A tyrosine sits on one strand of a bacterial DUF721 domain-containing protein, among hydrophobic residues and lysines. That surface was the target for a nanobody, edited round by round. Every structure and outcome here reflects a model's prediction of the interface, with nothing measured in a lab.

Target: MSNKARSGRFRTLGEAAKNLLDARLGSKLKDYEAVQAWPDAAGPKIASRCVALGIKSDILYVTVPTKVWFTELKALKKKLILNVNQRVGREVIKDIKFITGSSKRKQ

Starting nanobody: DVQLQESGGGLVQAGGSLRLSCAASGSQLGKYFVGWWRQAPGKEREFVARIDSQGSPLLADSVKGRFTISIDSAENTLALQMNRLKPEDTAVYYCFAINGSNYWGQGTQVTVSS

Modelled complex:
């Protein structure tokens, strides 16, 4: 059934399931931590109008209400990344993507 | 690509309830951050609620305890249950789906009379 080379490269089904579950829980924790950190990291003015949605692929997605907000926040992106990670206490995001409501796919 | 169609808006008295629905086609909603915005005339768009790609809901403070967001994977629909409606909830409600591209519906009007 198994040989040494196959056993050396093959994880058990239980171990593979555990690794997948651990990655899922770690991703969910990152989401929670980043979303919770956003108001303090961004400050009350920004946080009152720009809401963190969550993390995907180490990118924090943040809604912005207008093009002016988008432009202003893009200029602050590096600072905001540092502030979020500092408040969490570790690097949970590598980038922020600011989402406007003007990007709509036509029928 | 995903196409989104909102429905369920209307006129309701304060204290009443409405259920908004967002039907999706072309892709499964579970692959996106999905949620609802609203916009009243002359005001900025306001975040209402979302479900992340892992199924966790988040609601704006202004609607917590009154609104519930849910997804029906079998029907590929997103719902917003709105209870104890107030005049300040009057707005056009848009569903959105976000994963790298941004998709929005055409909106459905909710009007809450005093």
């Amino acid at each position: 059934m198994s040989n040494k080379a196959r056993s050396g490269r093959f994880r058990t089904l239980g171990e593979a399931a555990k690794n997948l579950l651990d990655a899922r829980l770690g991703s969910k924790l990152k989401d929670y931590e980043a979303v919770q950190a956003w108001p303090d990291a961004a400050g009350p003015k920004i946080a009152s109008r720009c809401v963190a949605l969550g993390i995907k692929s180490d990118i924090l997605y943040v809604t912005v209400p207008t093009k002016v907000w988008f432009t202003e926040l893009k200029a602050l992106k590096k600072k905001l990344i540092l502030n979020v990670n500092q408040r969490v206490g570790r690097e949970v995001i590598k980038d922020i993507k600011f989402i406007t409501g003007s990007s709509k796919r036509k029928q | 690509d995903v196409q989104l169609q909102e429905s369920g808006g209307g006129l309701v008295q304060a204290g009443g309830s409405l259920r908004l629905s967002c039907a999706a086609s072309g892709s499964q909603l579970g692959k996106y951050f999905v949620g609802w915005w609203r916009q009243a005339p002359g005001k900025e768009r306001e975040f209402v609620a979302r479900i992340d790609s892992q199924g966790s809901p988040l609601l704006a403070d202004s609607v917590k305890g009154r609104f519930t967001i849910s997804i029906d994977s079998a029907e590929n629909t997103l719902a917003l249950q709105m209870n104890r409606l107030k005049p300040e909830d009057t707005a056009v409600y848009y569903c959105f789906a976000i994963n790298g591209s941004n998709y929005w519906g055409q909106g459905t009007q909710v009007t809450v009379s005093s």

Numbering is sequential along each chain, with no antibody scheme. Residues belong to the binder unless marked as the target's.

## Round 1

The opening edits were p.Gln54Thr+p.Asn102Glu. In CDR2, Gln54 had hydrogen-bonded to target Ser27 and touched target Lys28; in CDR3, Asn102 had rested against target Ile99 and Ser103. When introduced, the pair improved predicted binding and became the running best.

Thr54 only grazed target Lys28. Glu102 kept the contact with target Ile99 and hydrogen-bonded to the backbone of target Thr100 and Gly101, while framework Arg45 also reached target Thr100. Those backbone bonds plausibly helped, though neither edit was tested alone.

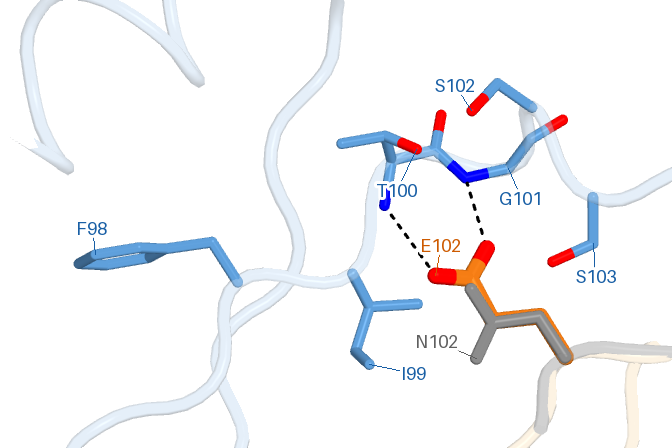
p.Asn102Glu near target Ile99, Thr100 and Gly101, with the old side chain gray, the new one orange and the target blue. Here and below, any dashes link polar atoms that lie close in one sampled model; the description keeps to bonds found in a majority of the models.

## Round 2

Next came p.Ser56Lys+p.Leu58Ile+p.Ile98Leu+p.Gly100Asn. In CDR2, Ser56 had brushed target Lys28, and Leu58 target Val35, Val51 and Ala52. In CDR3, Ile98 had packed against target Tyr61 and Ile99, and Gly100's backbone had bonded to target Lys97.

This variant's predicted binding was far weaker than the running best's, with no reliable pose. Position 100 may lack room for a side chain, but any of the four could have been responsible.

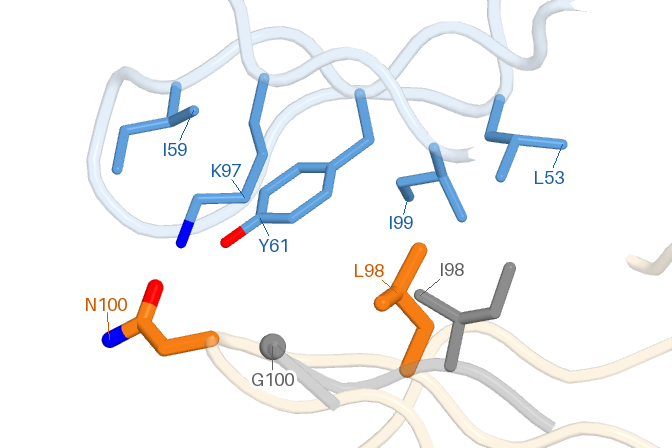
p.Ile98Leu and p.Gly100Asn near target Tyr61, Lys97 and Ile99.

## Round 3

In p.Phe33Trp+p.Asp52Glu+p.Thr54Ala+p.Glu102Lys, CDR1's Phe33 had covered target Gly54, Ile55, Lys56 and Tyr61. Asp52 had sat near the like-charged target Asp31, Thr54 had grazed target Lys28, and Glu102 had held the target's backbone.

According to the prediction, these edits made the binder far worse at holding the target. It could not be placed confidently. Lysine cannot accept hydrogen bonds as glutamate does, and tryptophan may have crowded the strand.

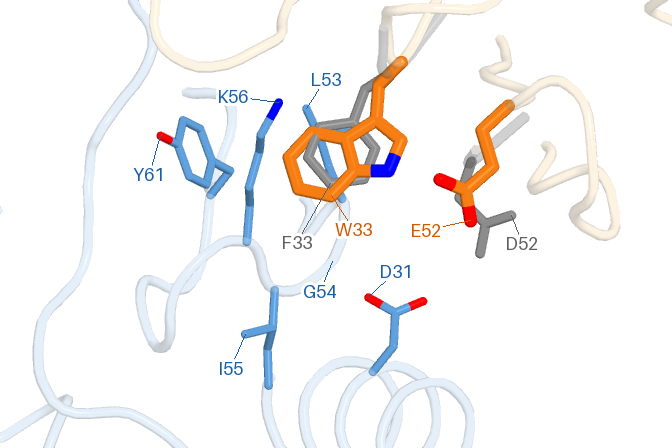
p.Phe33Trp and p.Asp52Glu near target Asp31, Lys56 and Tyr61.

## Round 4

The pair p.Ser56Asn+p.Glu102Gly replaced a light touch on target Lys28 and the glutamate bonded to target Thr100 and Gly101. Once introduced, it impaired predicted binding.

Asn56 found no steady partner, and Gly102 merely skimmed target Lys104 and Arg105. Ile98 gained contact with target Leu53, but Arg45 and Arg50 lost their bonds to the backbone of target Thr100 and Leu53, respectively. Removing the glutamate probably loosened the interface.

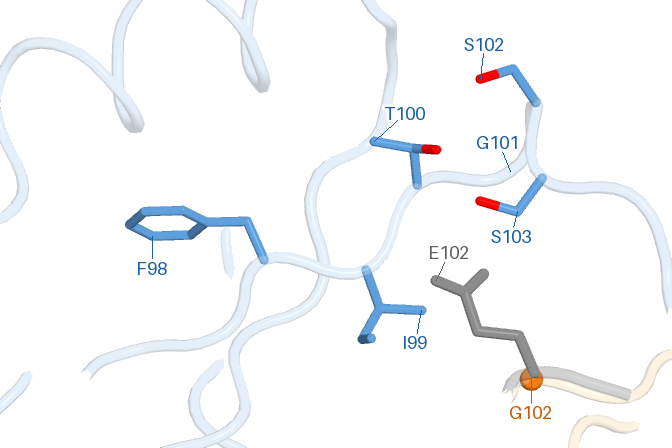
p.Glu102Gly near target Ile99, Thr100 and Gly101.

## Round 5

The edit p.Pro57Ile changed a CDR2 residue with no steady target contact. Its predicted binding was on par with the running best, which stayed. Ile57 found no partner either, which likely explains the tie, although neighboring Leu58 settled against target Val35.

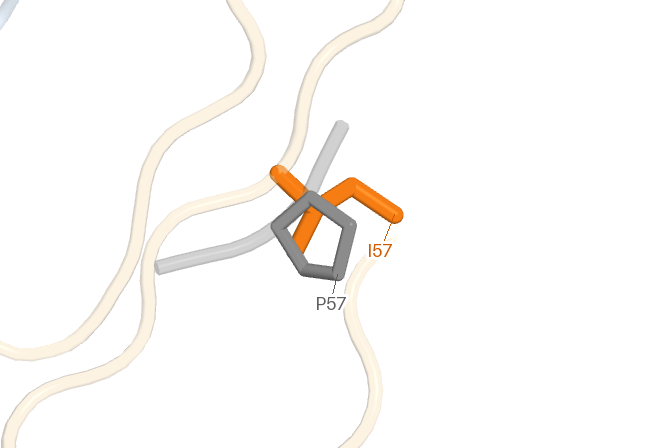
p.Pro57Ile, with no target residue close enough to draw.

## Round 6

The set p.Asp52Asn+p.Asn99Glu+p.Glu102Leu+p.Tyr103Gln altered Asp52 beside target Asp31, CDR3's Asn99 at the edge of target Lys56 and Tyr61, the backbone-binding Glu102, and Tyr103, by then without steady contact.

By the prediction, the binder became far worse at holding the target and had no dependable pose. Any relief from neutralizing Asp52 was apparently outweighed, perhaps because Leu102's side chain cannot hydrogen-bond.

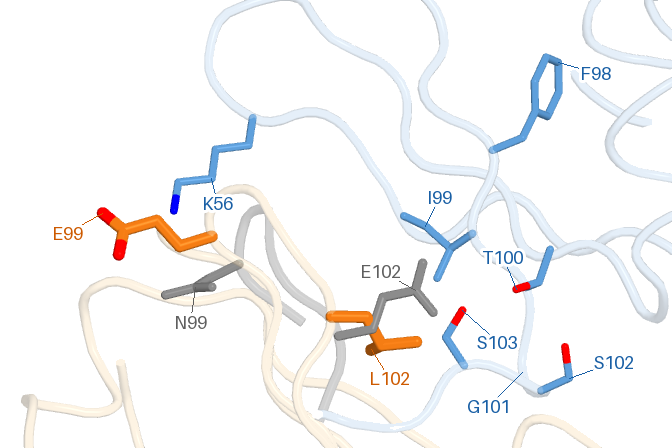
p.Glu102Leu and p.Asn99Glu near target Lys56, Thr100 and Gly101.

## Round 7

With p.Ser101Asp+p.Glu102Leu, a CDR3 serine lacking steady contacts changed alongside the glutamate that gripped target Thr100 and Gly101. Together they severely impaired predicted binding, leaving no trustworthy pose. Suspicion again fell on leucine, since an acid next door apparently could not replace Glu102.

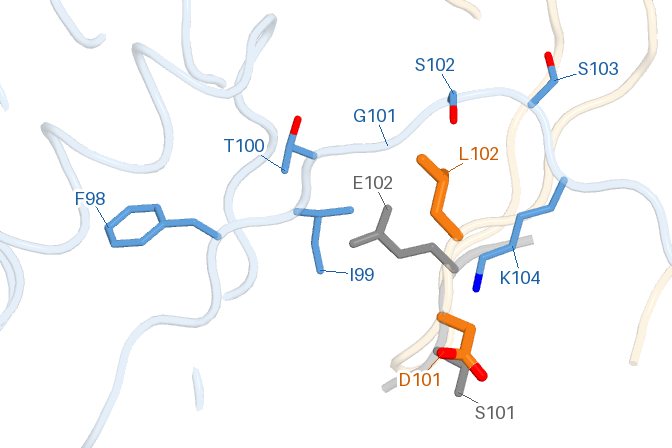
p.Glu102Leu and p.Ser101Asp near target Ile99, Thr100 and Gly101.

## Round 8

The next variant was p.Arg50Tyr+p.Tyr103Val. CDR2's Arg50 had formed a salt bridge with target Asp31, leaned on target Leu53 and bonded to its backbone; Tyr103 had no steady partner.

Predicted binding fell far below the running best, and the model found no convincing pose. Losing arginine's several interactions seemed the likelier cause.

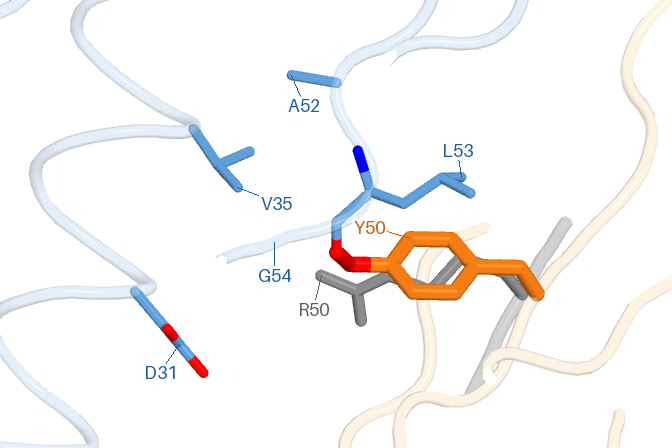
p.Arg50Tyr near target Asp31, Val35 and Leu53.

## Round 9

Before p.Leu58Lys+p.Gly100Phe, Leu58 had lightly touched target Val35, Val51 and Ala52, and Gly100's backbone had bonded to target Lys97. The prediction made this binder far worse at holding the target, with its placement uncertain. A charge beside hydrophobic residues or a ring at a close backbone contact could each explain that.

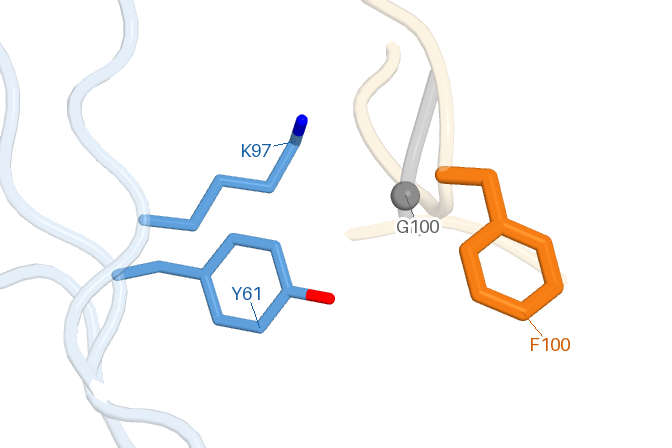
p.Gly100Phe near target Tyr61 and Lys97.

## Round 10

The edits p.Arg50Trp+p.Asp52Arg replaced both residues near target Asp31: the salt-bridging arginine, which also held target Leu53, and the like-charged aspartate. When introduced, they impaired predicted binding.

Trp50 lay against target Val51 and Leu53 without arginine's polar bonds, and Arg52 only brushed target Asp31, Val35 and Leu53. Framework Trp104 gained target Ser102, but Trp37 lost target Thr63 and Phe47 lost target Val51. The added bulk may have shifted the framework.

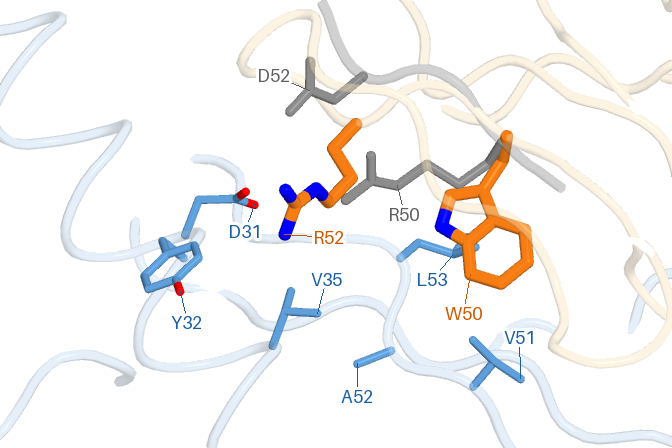
p.Arg50Trp and p.Asp52Arg near target Asp31, Val51 and Leu53.

## Round 11

Four aromatics arrived in p.Arg50Tyr+p.Asp52Tyr+p.Leu58Trp+p.Asn99Tyr. Arg50 had held target Asp31 and Leu53, with Asp52 nearby; Leu58 had skimmed target Val35, and Asn99 target Lys56 and Tyr61.

This variant's predicted binding was far weaker, with no credible pose. Crowding and the loss of Arg50's bonds were both plausible causes.

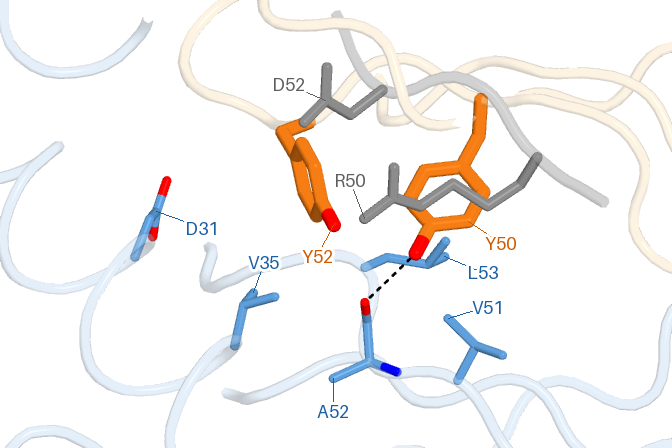
p.Arg50Tyr and p.Asp52Tyr near target Asp31, Val35 and Leu53.

## Round 12

In p.Asn99Tyr+p.Glu102Tyr, rings replaced a faint contact with target Lys56 and Tyr61 and the bonds to target Thr100 and Gly101. According to the prediction, the binder held the target far less well, and its position was unresolved. Tyrosine probably could not reproduce glutamate's backbone bonds.

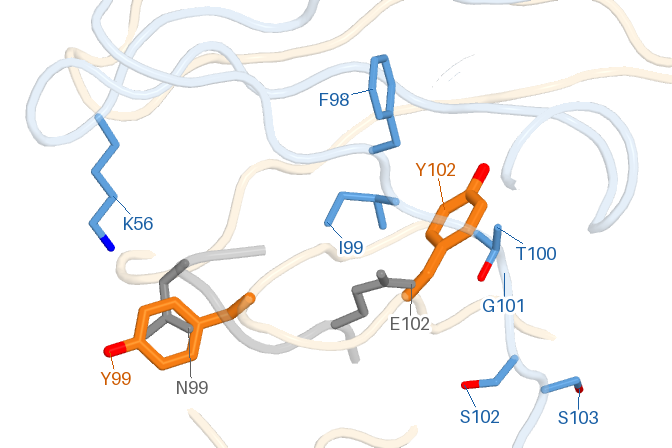
p.Glu102Tyr and p.Asn99Tyr near target Lys56, Thr100 and Gly101.

## Round 13

The edit p.Ile98Val trimmed a side chain resting on target Tyr61 and Ile99. It had essentially no effect on predicted binding and was not adopted. Valine kept both contacts, suggesting that the extra carbon was dispensable.

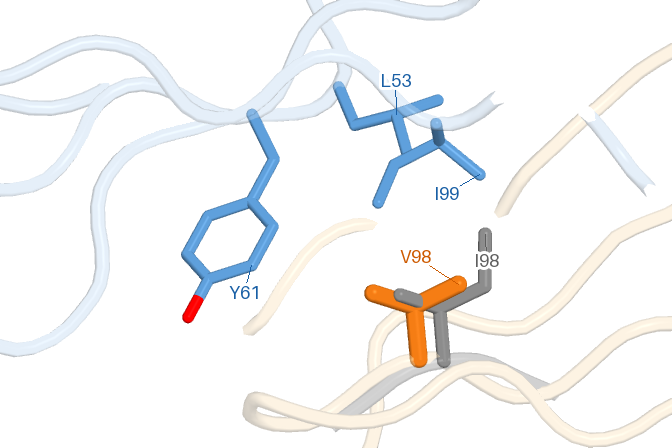
p.Ile98Val near target Leu53, Tyr61 and Ile99.

## Round 14

The pair p.Glu102Asp+p.Tyr103Glu shortened the acid bonded to target Thr100 and Gly101 and replaced its unengaged neighbor. Predicted binding was weaker than the running best's.

Asp102 kept target Ile99 and Gly101 but lost the bond to target Thr100, while Glu103 found no steady partner. Reach, as well as charge, seemed to matter at 102.

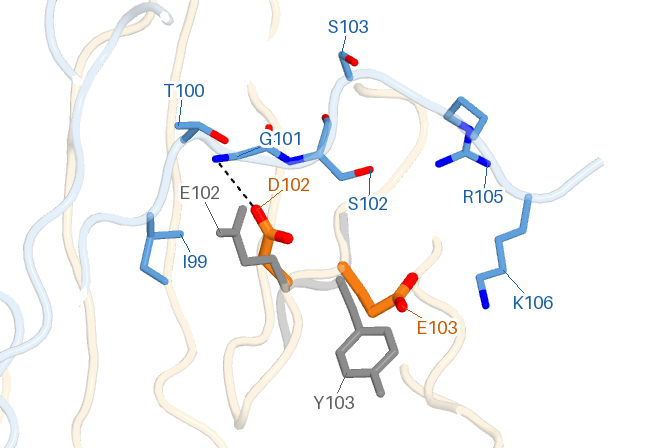
p.Glu102Asp and p.Tyr103Glu near target Thr100, Gly101 and Arg105.

## Round 15

The edits p.Phe33Pro+p.Leu58Ile replaced the ring covering target Gly54 through Lys56 and Tyr61, and the leucine grazing target Val35. The model judged the binder far worse at holding the target and could not dock it confidently. Proline likely left that surface uncovered, though Ile58 was never tested alone.

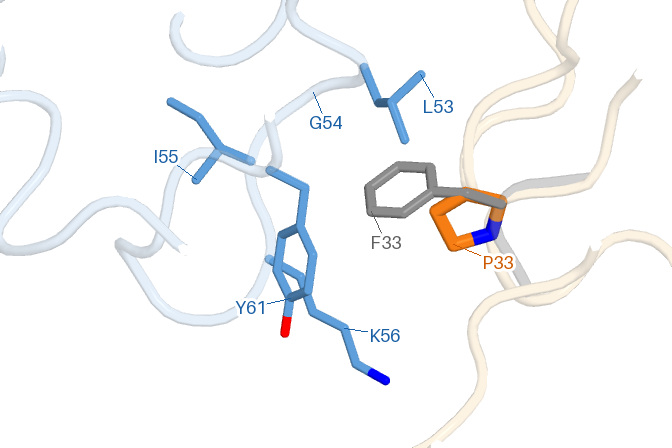
p.Phe33Pro, laid onto the earlier design's pose, near target Gly54, Lys56 and Tyr61.

## Round 16

In p.Asp52Ser+p.Ser53Asp+p.Ile98Val+p.Ser101Asp, Asp52 had faced target Asp31, Ile98 had touched target Tyr61 and Ile99, and neither serine had a steady partner. When introduced, the set improved predicted binding and became the running best.

Asp53 formed a salt bridge with target Lys56, Val98 kept the packing, and Ser52 and Asp101 made no steady contact. Moving CDR2's negative charge from beside an acid to beside a lysine was the likeliest explanation, though it was not isolated.

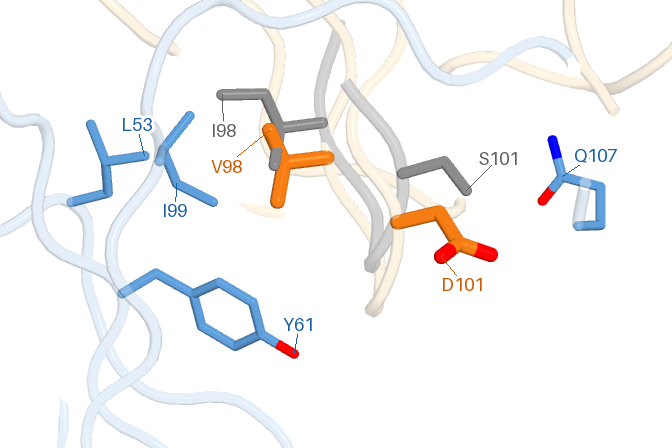
p.Ile98Val and p.Ser101Asp near target Leu53, Tyr61 and Ile99.

## Round 17

The edit p.Lys31Ile replaced a CDR1 lysine that had just reached target Lys56. This variant's predicted binding was stronger than the running best's, and it was kept.

Ile31 made no steady contact, but Tyr32 now lay against target Lys56 and Tyr61, and Ser52 hydrogen-bonded to target Asp31. Arg50's salt bridge disappeared, as did Asn99's contact with target Lys56 and a Gly100 backbone bond to target Tyr61. Removing a positive charge near the target's lysine may have let CDR1 settle.

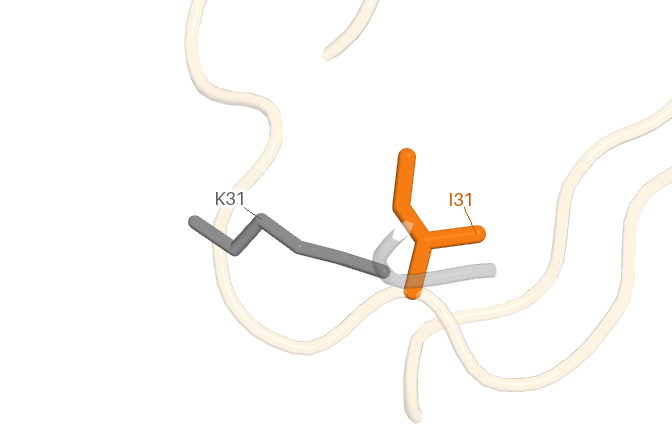
p.Lys31Ile, with no target residue close enough to draw.

## The resulting design

The overall best carried p.Lys31Ile+p.Asp52Ser+p.Ser53Asp+p.Gln54Thr+p.Ile98Val+p.Ser101Asp+p.Asn102Glu. Its predicted binding was far better than the start's, with moderate confidence in the interface.

Final nanobody: DVQLQESGGGLVQAGGSLRLSCAASGSQLGIYFVGWWRQAPGKEREFVARISDTGSPLLADSVKGRFTISIDSAENTLALQMNRLKPEDTAVYYCFAVNGDEYWGQGTQVTVSS

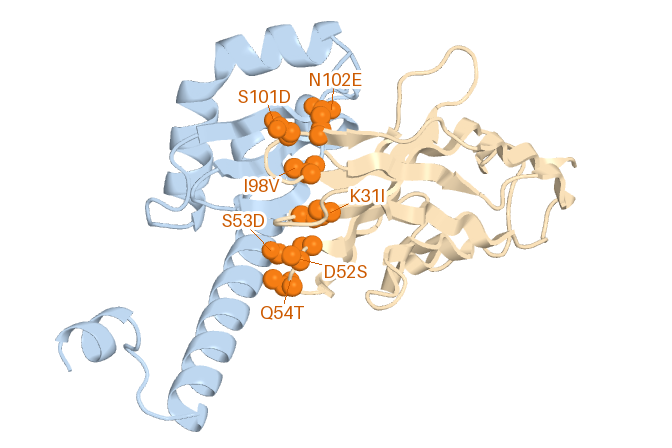
The final complex, with the target pale blue, the binder pale orange and side chains that differ from the start as orange spheres.

## What this target wants

The predictions favored hydrophobic cover for the target's strands: Tyr32 and Phe33 on target Tyr61, valine or isoleucine at 98 on target Tyr61 and Ile99, and Phe47 on target Val51 and Leu53. They also favored side chains able to bond to the target's backbone: Arg50 at target Leu53, and Glu102 and Arg45 at target Thr100 and Gly101.

Around that core, the best model paired Glu44, Asp53 and Asp101 with target Arg49, Lys56 and Lys97, respectively, and offered target Asp31 the small hydroxyl side chains of Ser52 and Thr54.

The predictions argued against like charges near target Asp31 or Lys56, aromatics at 50, and replacing Phe33, Leu58, Gly100 or Glu102. Most of those warnings came from combined edits, so they remain inferences about individual positions.